User: The target is the Type-F conjugative transfer system protein TraW from Nitrospirota, possibly just one domain of it.

Target sequence: MLSSFLSLLFILNLGVHGQTYNIEEPDLQAEIERQAKDPQIGQELSENVRKSYMVDIYLPDVKEKSKRDMSFTYMVPEDLIIDGRAVAKKGQVINVLEKVKLTTKYLFLKDYQMPLFDRLTKKDRNIAAIVIQGDLLPIIEKYPNHRIYIGSRQLIEKFGITGVPAMVYQDGMSIIVEEIPYVTKH

Starting minibinder: SEYEKMLMIFILDDAMKKALKQMSEVRELKKRAKKLSKKEKEKIDKLEKKLTPQIVKLMELMDKLADQ

Modelled complex:
């Protein structure tokens, strides 16, 4: 899927010049390129990528259940006018989740927490695993018909995940982050 | 894929938050503009003129992502 994703990155060529008066200009193109070049983001595992099968991001095991919402709502702070035409109004609310729907739930976990994934997928087939610590090769061999991804520090930080297992999914206009206690013997 | 859409939502969210934060800061500086020099006011106006098309472009990219 070369793809709409890469095309979007080229379209984000936003030139920002000049200095701010106590304001930092956004460097949107560099941020997009940095995230797109992270070898762990969005990588679907292949059988031939051995060195990429080990992931080592430490988070503690979750002790207490928690649930929180992440809002993707933005408010336009000033009328946006291009060439004398208003393209957005002050106070206009924008939420990308209004138009883009995510039906997959993403379970962040360590390799020894995979029995939780196994149990949950019996009730909900729209769950994908994002492995943040451990050896993914035995996992891919055991779950060849499931979606298994390598975790990244960027995803963990974006969702504010402080422990695993953690489930991330869309509910209405929000992204929900649930941290789920799971006790297992190693 | 839906995973790629999730990644693009992140990228657009980060970019939009940065642009809107900068626009809000410009708005605050303009409210306090009585003590700003002519040169400083021109810099603020130039920055606002650069931020507006960036925010509009980000809104367009969100629409394109939704159409996939």
């Amino acid at each position: 899927m070369l793809s709409s994703f890469l095309s979007l990155l080229f379209i984000l060529n936003l030139g920002v010049h000049g200095q701010t008066y106590n304001i930092e200009e956004p460097d949107l193109q560099a941020e997009i390129e940095r995230q797109a070049k992270d070898p762990q983001i969005g990588q679907e595992l292949s059988e031939n990528v051995r060195k990429s099968y080990m992931v080592d991001i430490y988070l503690p095991d979750v002790k207490e259940k928690s649930k929180r919402d992440m809002s993707f709502t933005y408010m336009v702070p000033e009328d946006l006018i291009i060439d004398g035409r208003a393209v957005a109004k002050k106070g206009q609310v924008i939420n990308v989740l209004e138009k883009v729907k995510l039906t997959t739930k993403y379970l962040f976990l360590k390799d020894y927490q995979m029995p939780l994934f196994d149990r949950l997928t019996k009730k909900d087939r729209n769950i994908a695993a994002i492995v943040i610590q451990g050896d993914l090769l035995p996992i891919i061999e055991k779950y060849p018909n499931h979606r298994i991804y390598i975790g990244s520090r960027q995803l963990i930080e974006k969702f504010g995940i402080t422990g695993v297992p953690a489930m991330v999914y869309q509910d209405g206009m929000s992204i929900i982050v649930e941290e789920i206690p799971y006790v297992t013997k190693h | 894929s839906e995973y790629e859409k999730m990644l693009m939502i992140f990228i657009l969210d980060d970019a939009m938050k940065k642009a809107l934060k900068q626009m809000s800061e410009v708005r605050e500086l303009k409210k306090r503009a009585k003590k700003l020099s002519k040169k400083e006011k021109e810099k603020i106006d130039k920055l606002e003129k650069k931020l507006t098309p960036q925010i509009v472009k980000l809104m367009e990219l969100m629409d394109k992502l939704a159409d996939q």

Reply: All structures and binding effects discussed here are inferred by computation, not measured.

User: Weaker or stronger: the binder with Leu20Val?

Reply: Neither, by prediction. Leu20, in the binder's first helix, rests against the target's Tyr74 and Pro77. The shorter valine keeps only Tyr74, apparently at little cost. The starting design remains the parent.

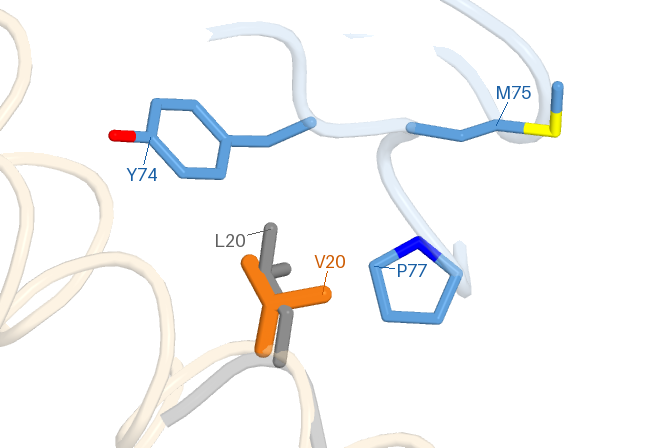
Leu20Val near the target's Tyr74, Met75 and Pro77, with the old side chain gray, the new one orange and target residues blue. Here and below, any dashes link polar atoms that lie close in one sampled model; the discussion ignores those that don't recur across predictions.

User: Classify the effect of Val26Ala on binding as increased, decreased or unchanged.

Reply: Unchanged, as modelled. Neither valine nor alanine at this first-helix position makes steady contact with the target, so trimming it probably removes little of use. The parent stays.

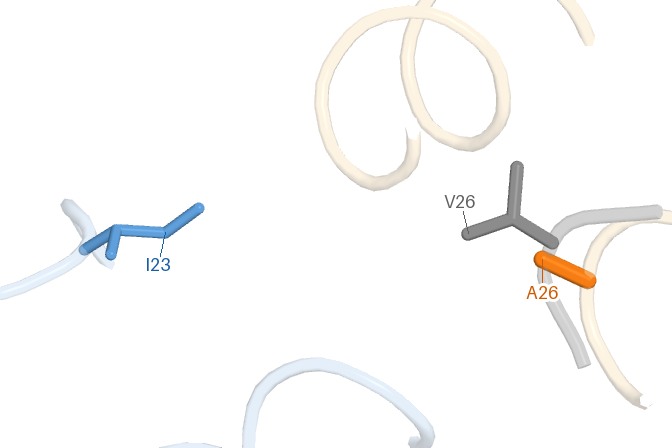
Val26Ala with the target's Ile23.

User: Do Leu7Phe and Met23Asn together make this binder stickier?

Reply: No, it is predicted to be about equally sticky. In the first helix, Leu7 only grazes the target's Ile41 and Leu155, whereas phenylalanine settles against both and Gln154. Met23 lies against the target's Pro77 and Glu78, but the small, polar asparagine just brushes Pro77. A gain may offset a loss, though the binder also moves and the effects cannot be separated. Neither substitution is kept.

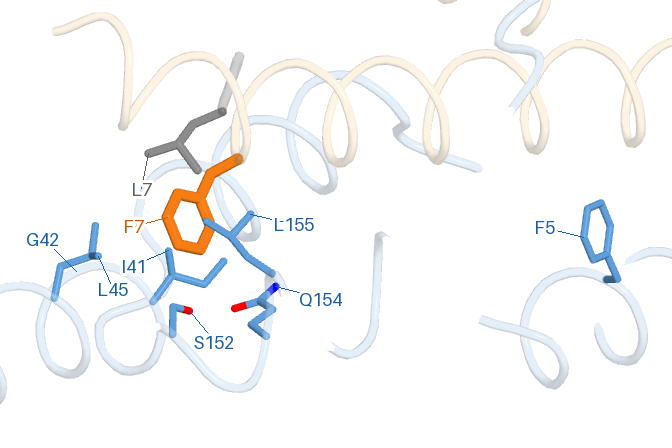
Leu7Phe among target residues including Ile41, Gln154 and Leu155.

User: Does Leu29Asn favour binding or disfavour it?

Reply: Neither, the prediction suggests. This first-helix position has no lasting target contact before or after, which may be why a polar residue is tolerated. The binder repositions, but the parent is not displaced.

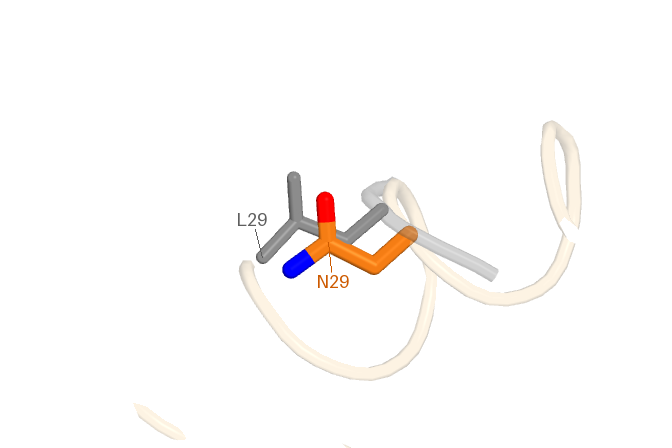
Leu29Asn, with the old binder laid onto the new pose and no target residue close enough to draw.

User: So if I introduce Leu47Ile, does binding go down?

Reply: No, predicted binding holds steady. Neither isomer engages the target consistently from this spot in the second helix. Contacts elsewhere are traded as the binder shifts, with no evident net benefit, so Leu47 stays.

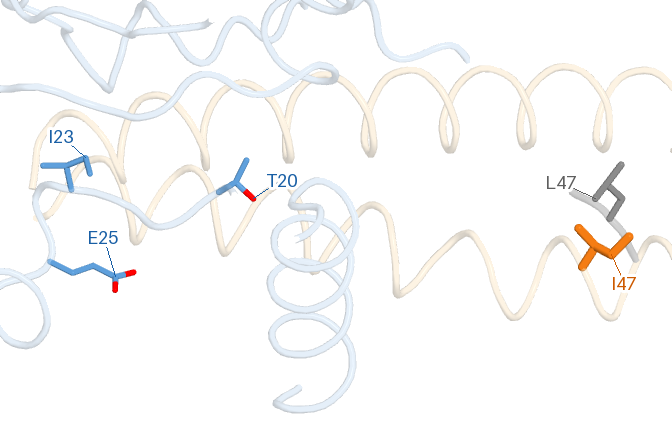
Leu47Ile near the target's Thr20, Ile23 and Glu25.

User: Does combining Glu40Tyr and Gln68Tyr do anything to binding at all?

Reply: Not really, the pair is computed to be neutral. Position 40, in the second helix, has no steady partner either way. At the binder's tail, Tyr68 reaches the target's Glu33, which glutamine does not. Meanwhile the binder moves and loses contacts with the target's Leu28, Gln35 and Glu78, perhaps cancelling that gain. The parent is unchanged.

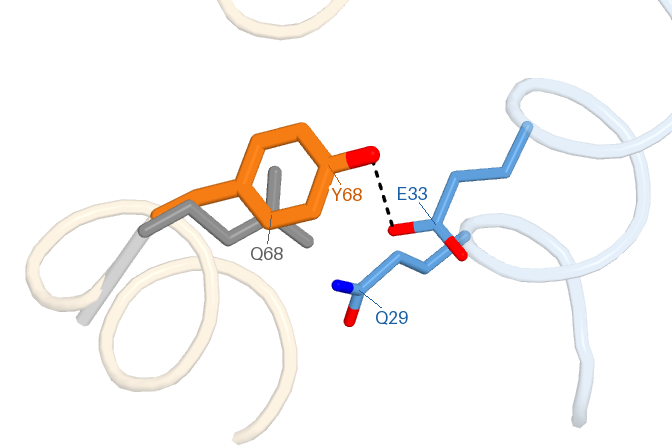
Gln68Tyr near the target's Gln29 and Glu33, with the old binder laid onto the new pose.

User: Weaker or stronger: the mutant with Asp14Asn and Leu20Ala?

Reply: Weaker, by prediction, and its placement on the target is too uncertain to describe new contacts. In the parent's first helix, Asp14 lightly touches the target's Lys158, and Leu20 meets its Tyr74 and Pro77. Losing a negative charge near lysine could matter, as could cutting the hydrophobic side chain shorter than the tolerated valine. Neither can be blamed alone, and both are dropped.

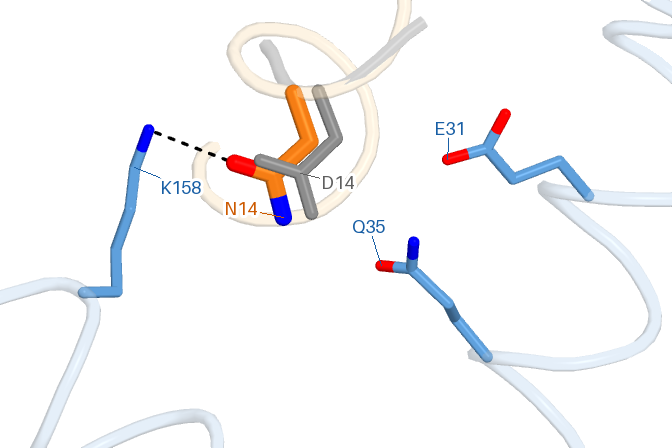
Asp14Asn with the target's Glu31, Gln35 and Lys158.

User: Is binding increased, decreased or unchanged by Lys64Glu?

Reply: Unchanged, in the prediction. Neither residue has a stable target partner here, late in the second helix, so the charge reversal probably goes unfelt. The starting design is still the parent.

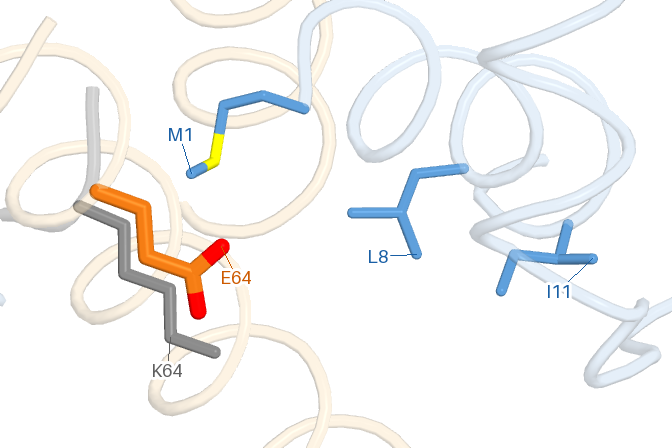
Lys64Glu with the target's Met1, Leu8 and Ile11.

User: Does Met6Phe make the binder stickier?

Reply: Yes, it is predicted to be stickier. Met6, early in the first helix, occupies a hydrophobic pocket formed by the target's Leu102, Tyr106, Leu155 and Phe159. As the binder resettles, phenylalanine trades Leu155 for Val168 and keeps the rest. A rigid ring plausibly fills this partly aromatic pocket better than a flexible chain. This mutant becomes the parent.

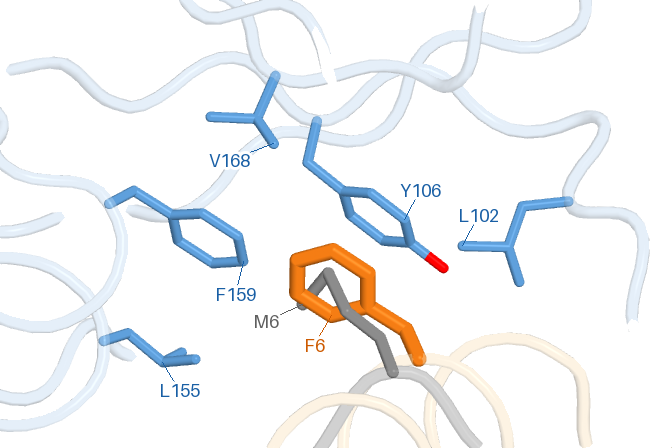
Met6Phe among the target's Leu102, Tyr106, Leu155, Phe159 and Val168.

User: Does Phe10Pro favour binding or disfavour it?

Reply: It favours it, as modelled, although proline usually strains a helix. Phe10, a turn beyond Phe6, leans on the target's Lys158; proline touches Phe159 as well. The binder shifts, and its Phe6 now reaches the target's Phe108 and Ile130. The compact residue may let Phe6 sit deeper, outweighing a lost salt bridge between binder Asp13 and target Lys158. Pro10 joins the parent.

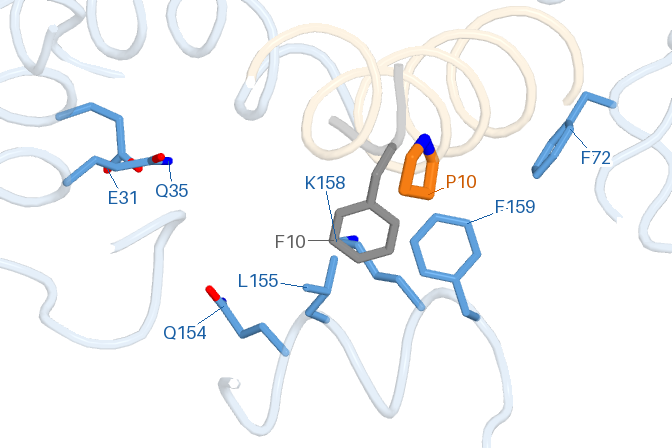
Phe10Pro among target residues including Phe72, Lys158 and Phe159.

User: So if I introduce Glu48Arg, does binding go down?

Reply: No, it is expected to go up. Glu48, in the second helix, puts a negative charge near the target's Glu78. Arginine forms a salt bridge with that residue instead, and turning repulsion into attraction likely explains the gain. The pose adjusts, and Arg48 is carried forward.

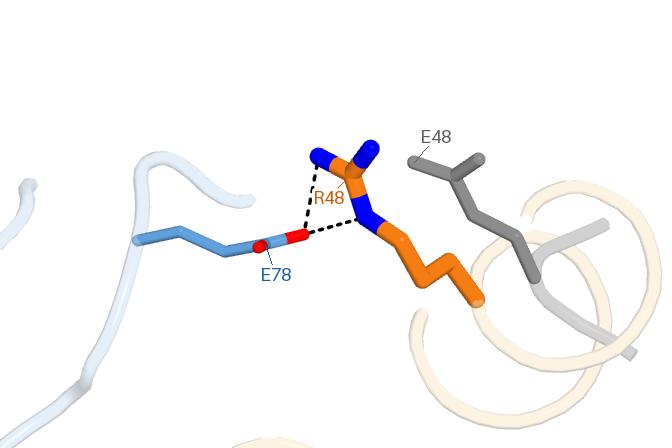
Glu48Arg with the target's Glu78.

User: Do Asp13Gly and Pro53Thr together do anything to binding?

Reply: Yes, they strengthen predicted binding. Asp13, in the first helix, lies against the target's Phe72 and Tyr74, while glycine hydrogen-bonds to Tyr74 through its backbone. With the binder shifted, its Pro10 meets the target's Phe72 and its Leu12 meets Val96, suggesting a closer approach. Position 53 only skims the target's Ile82 either way, though removing proline might steady the second helix. The credit cannot be divided, and both enter the parent.

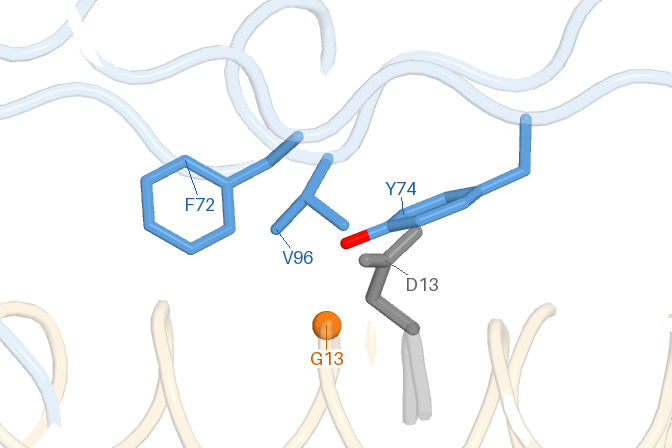
Asp13Gly with the target's Phe72, Tyr74 and Val96.

User: Weaker or stronger: the binder with Met23Ile?

Reply: Stronger, by prediction. From the first helix, methionine contacts the target's Pro77 and Glu78; isoleucine keeps Glu78 and exchanges Pro77 for Leu80. Its branched hydrophobic side chain probably suits that leucine, which the earlier asparagine does not reach. The binder's Arg48 also gains a hydrogen bond to the backbone of target Asp79. This mutant is the new parent.

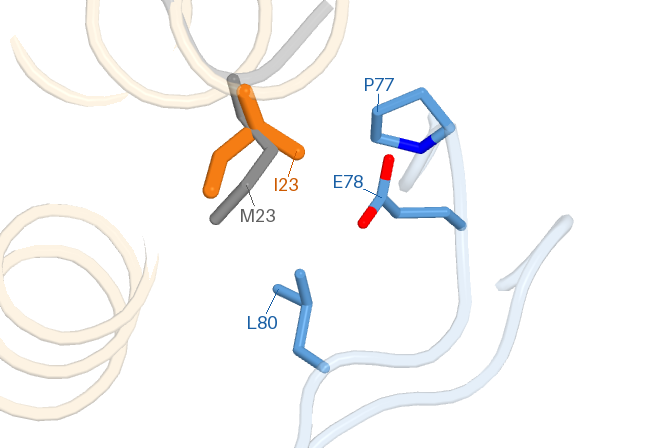
Met23Ile with the target's Pro77, Glu78 and Leu80.

User: Classify the effect of Glu2Asp as increased, decreased or unchanged binding.

Reply: Unchanged, as computed. Glu2, at the start of the first helix, hydrogen-bonds to the target's Thr103, Thr104 and Tyr106. The shorter aspartate keeps these partners, bonds more extensively and touches Leu102. Elsewhere, binder Arg48 loses its bond to target Asp79, and binder Leu47 leaves target Ile23, possibly evening things out. Glu2 stays.

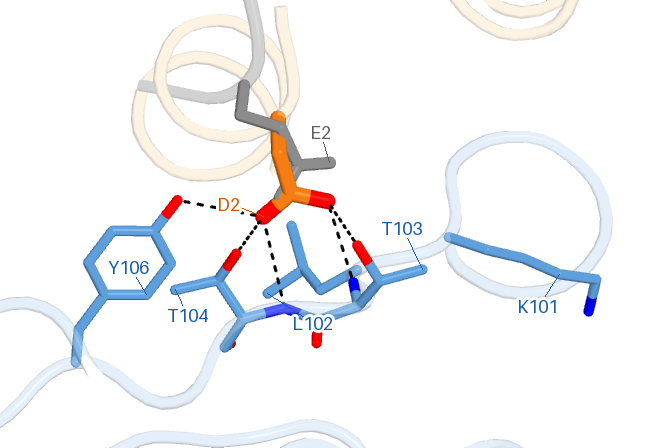
Glu2Asp near target residues including Leu102, Thr103, Thr104 and Tyr106.

User: Does Tyr3Phe make it stickier?

Reply: No, about equally sticky in the model. At this first-helix position, either ring nestles against the target's Gly42, Tyr106 and Tyr149, and the backbone hydrogen bond to Tyr106 persists. The hydroxyl seems dispensable, and the parent keeps Tyr3.

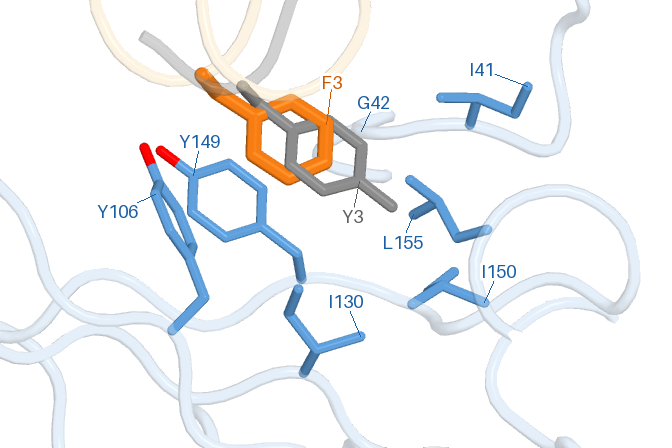
Tyr3Phe among target residues including Gly42, Tyr106 and Tyr149.

User: Which design is best overall?

Reply: The one combining Met6Phe, Phe10Pro, Asp13Gly, Met23Ile, Glu48Arg and Pro53Thr. It is predicted to bind far better than the starting design, with a confidently modelled interface.

Its sequence: SEYEKFLMIPILGDAMKKALKQISEVRELKKRAKKLSKKEKEKIDKLRKKLTTQIVKLMELMDKLADQ

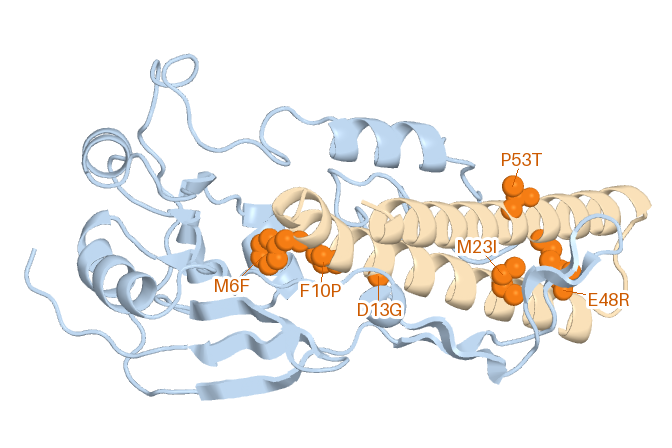
The final complex, with the target pale blue, the binder pale orange and side chains that differ from the start as orange spheres.

User: What does this target want from a binder?

Reply: The predictions favour a first helix anchored by phenylalanine at position 6, in the pocket lined by the target's Leu102, Tyr106 and Phe159. Around it they suit an acidic hydrogen-bonding residue at 2, an aromatic ring at 3, hydrophobic Ile9 and compact Pro10. Glycine at 13 fits beside the target's Tyr74, though its benefit is seen only alongside Thr53.

Farther along, they favour isoleucine at binder position 23 against the target's Leu80, and arginine at 48 joining binder Arg27 at the target's Glu78. The second helix also brings Ile55, Val56 and Met62 to hydrophobic target residues.

They argue against a negative charge facing the target's Glu78, and against removing the binder's Asp14 charge and Leu20 bulk together. The substitutions tried at binder positions 26, 29, 47 and 64, which lack steady contacts at the outset, offer no predicted gain.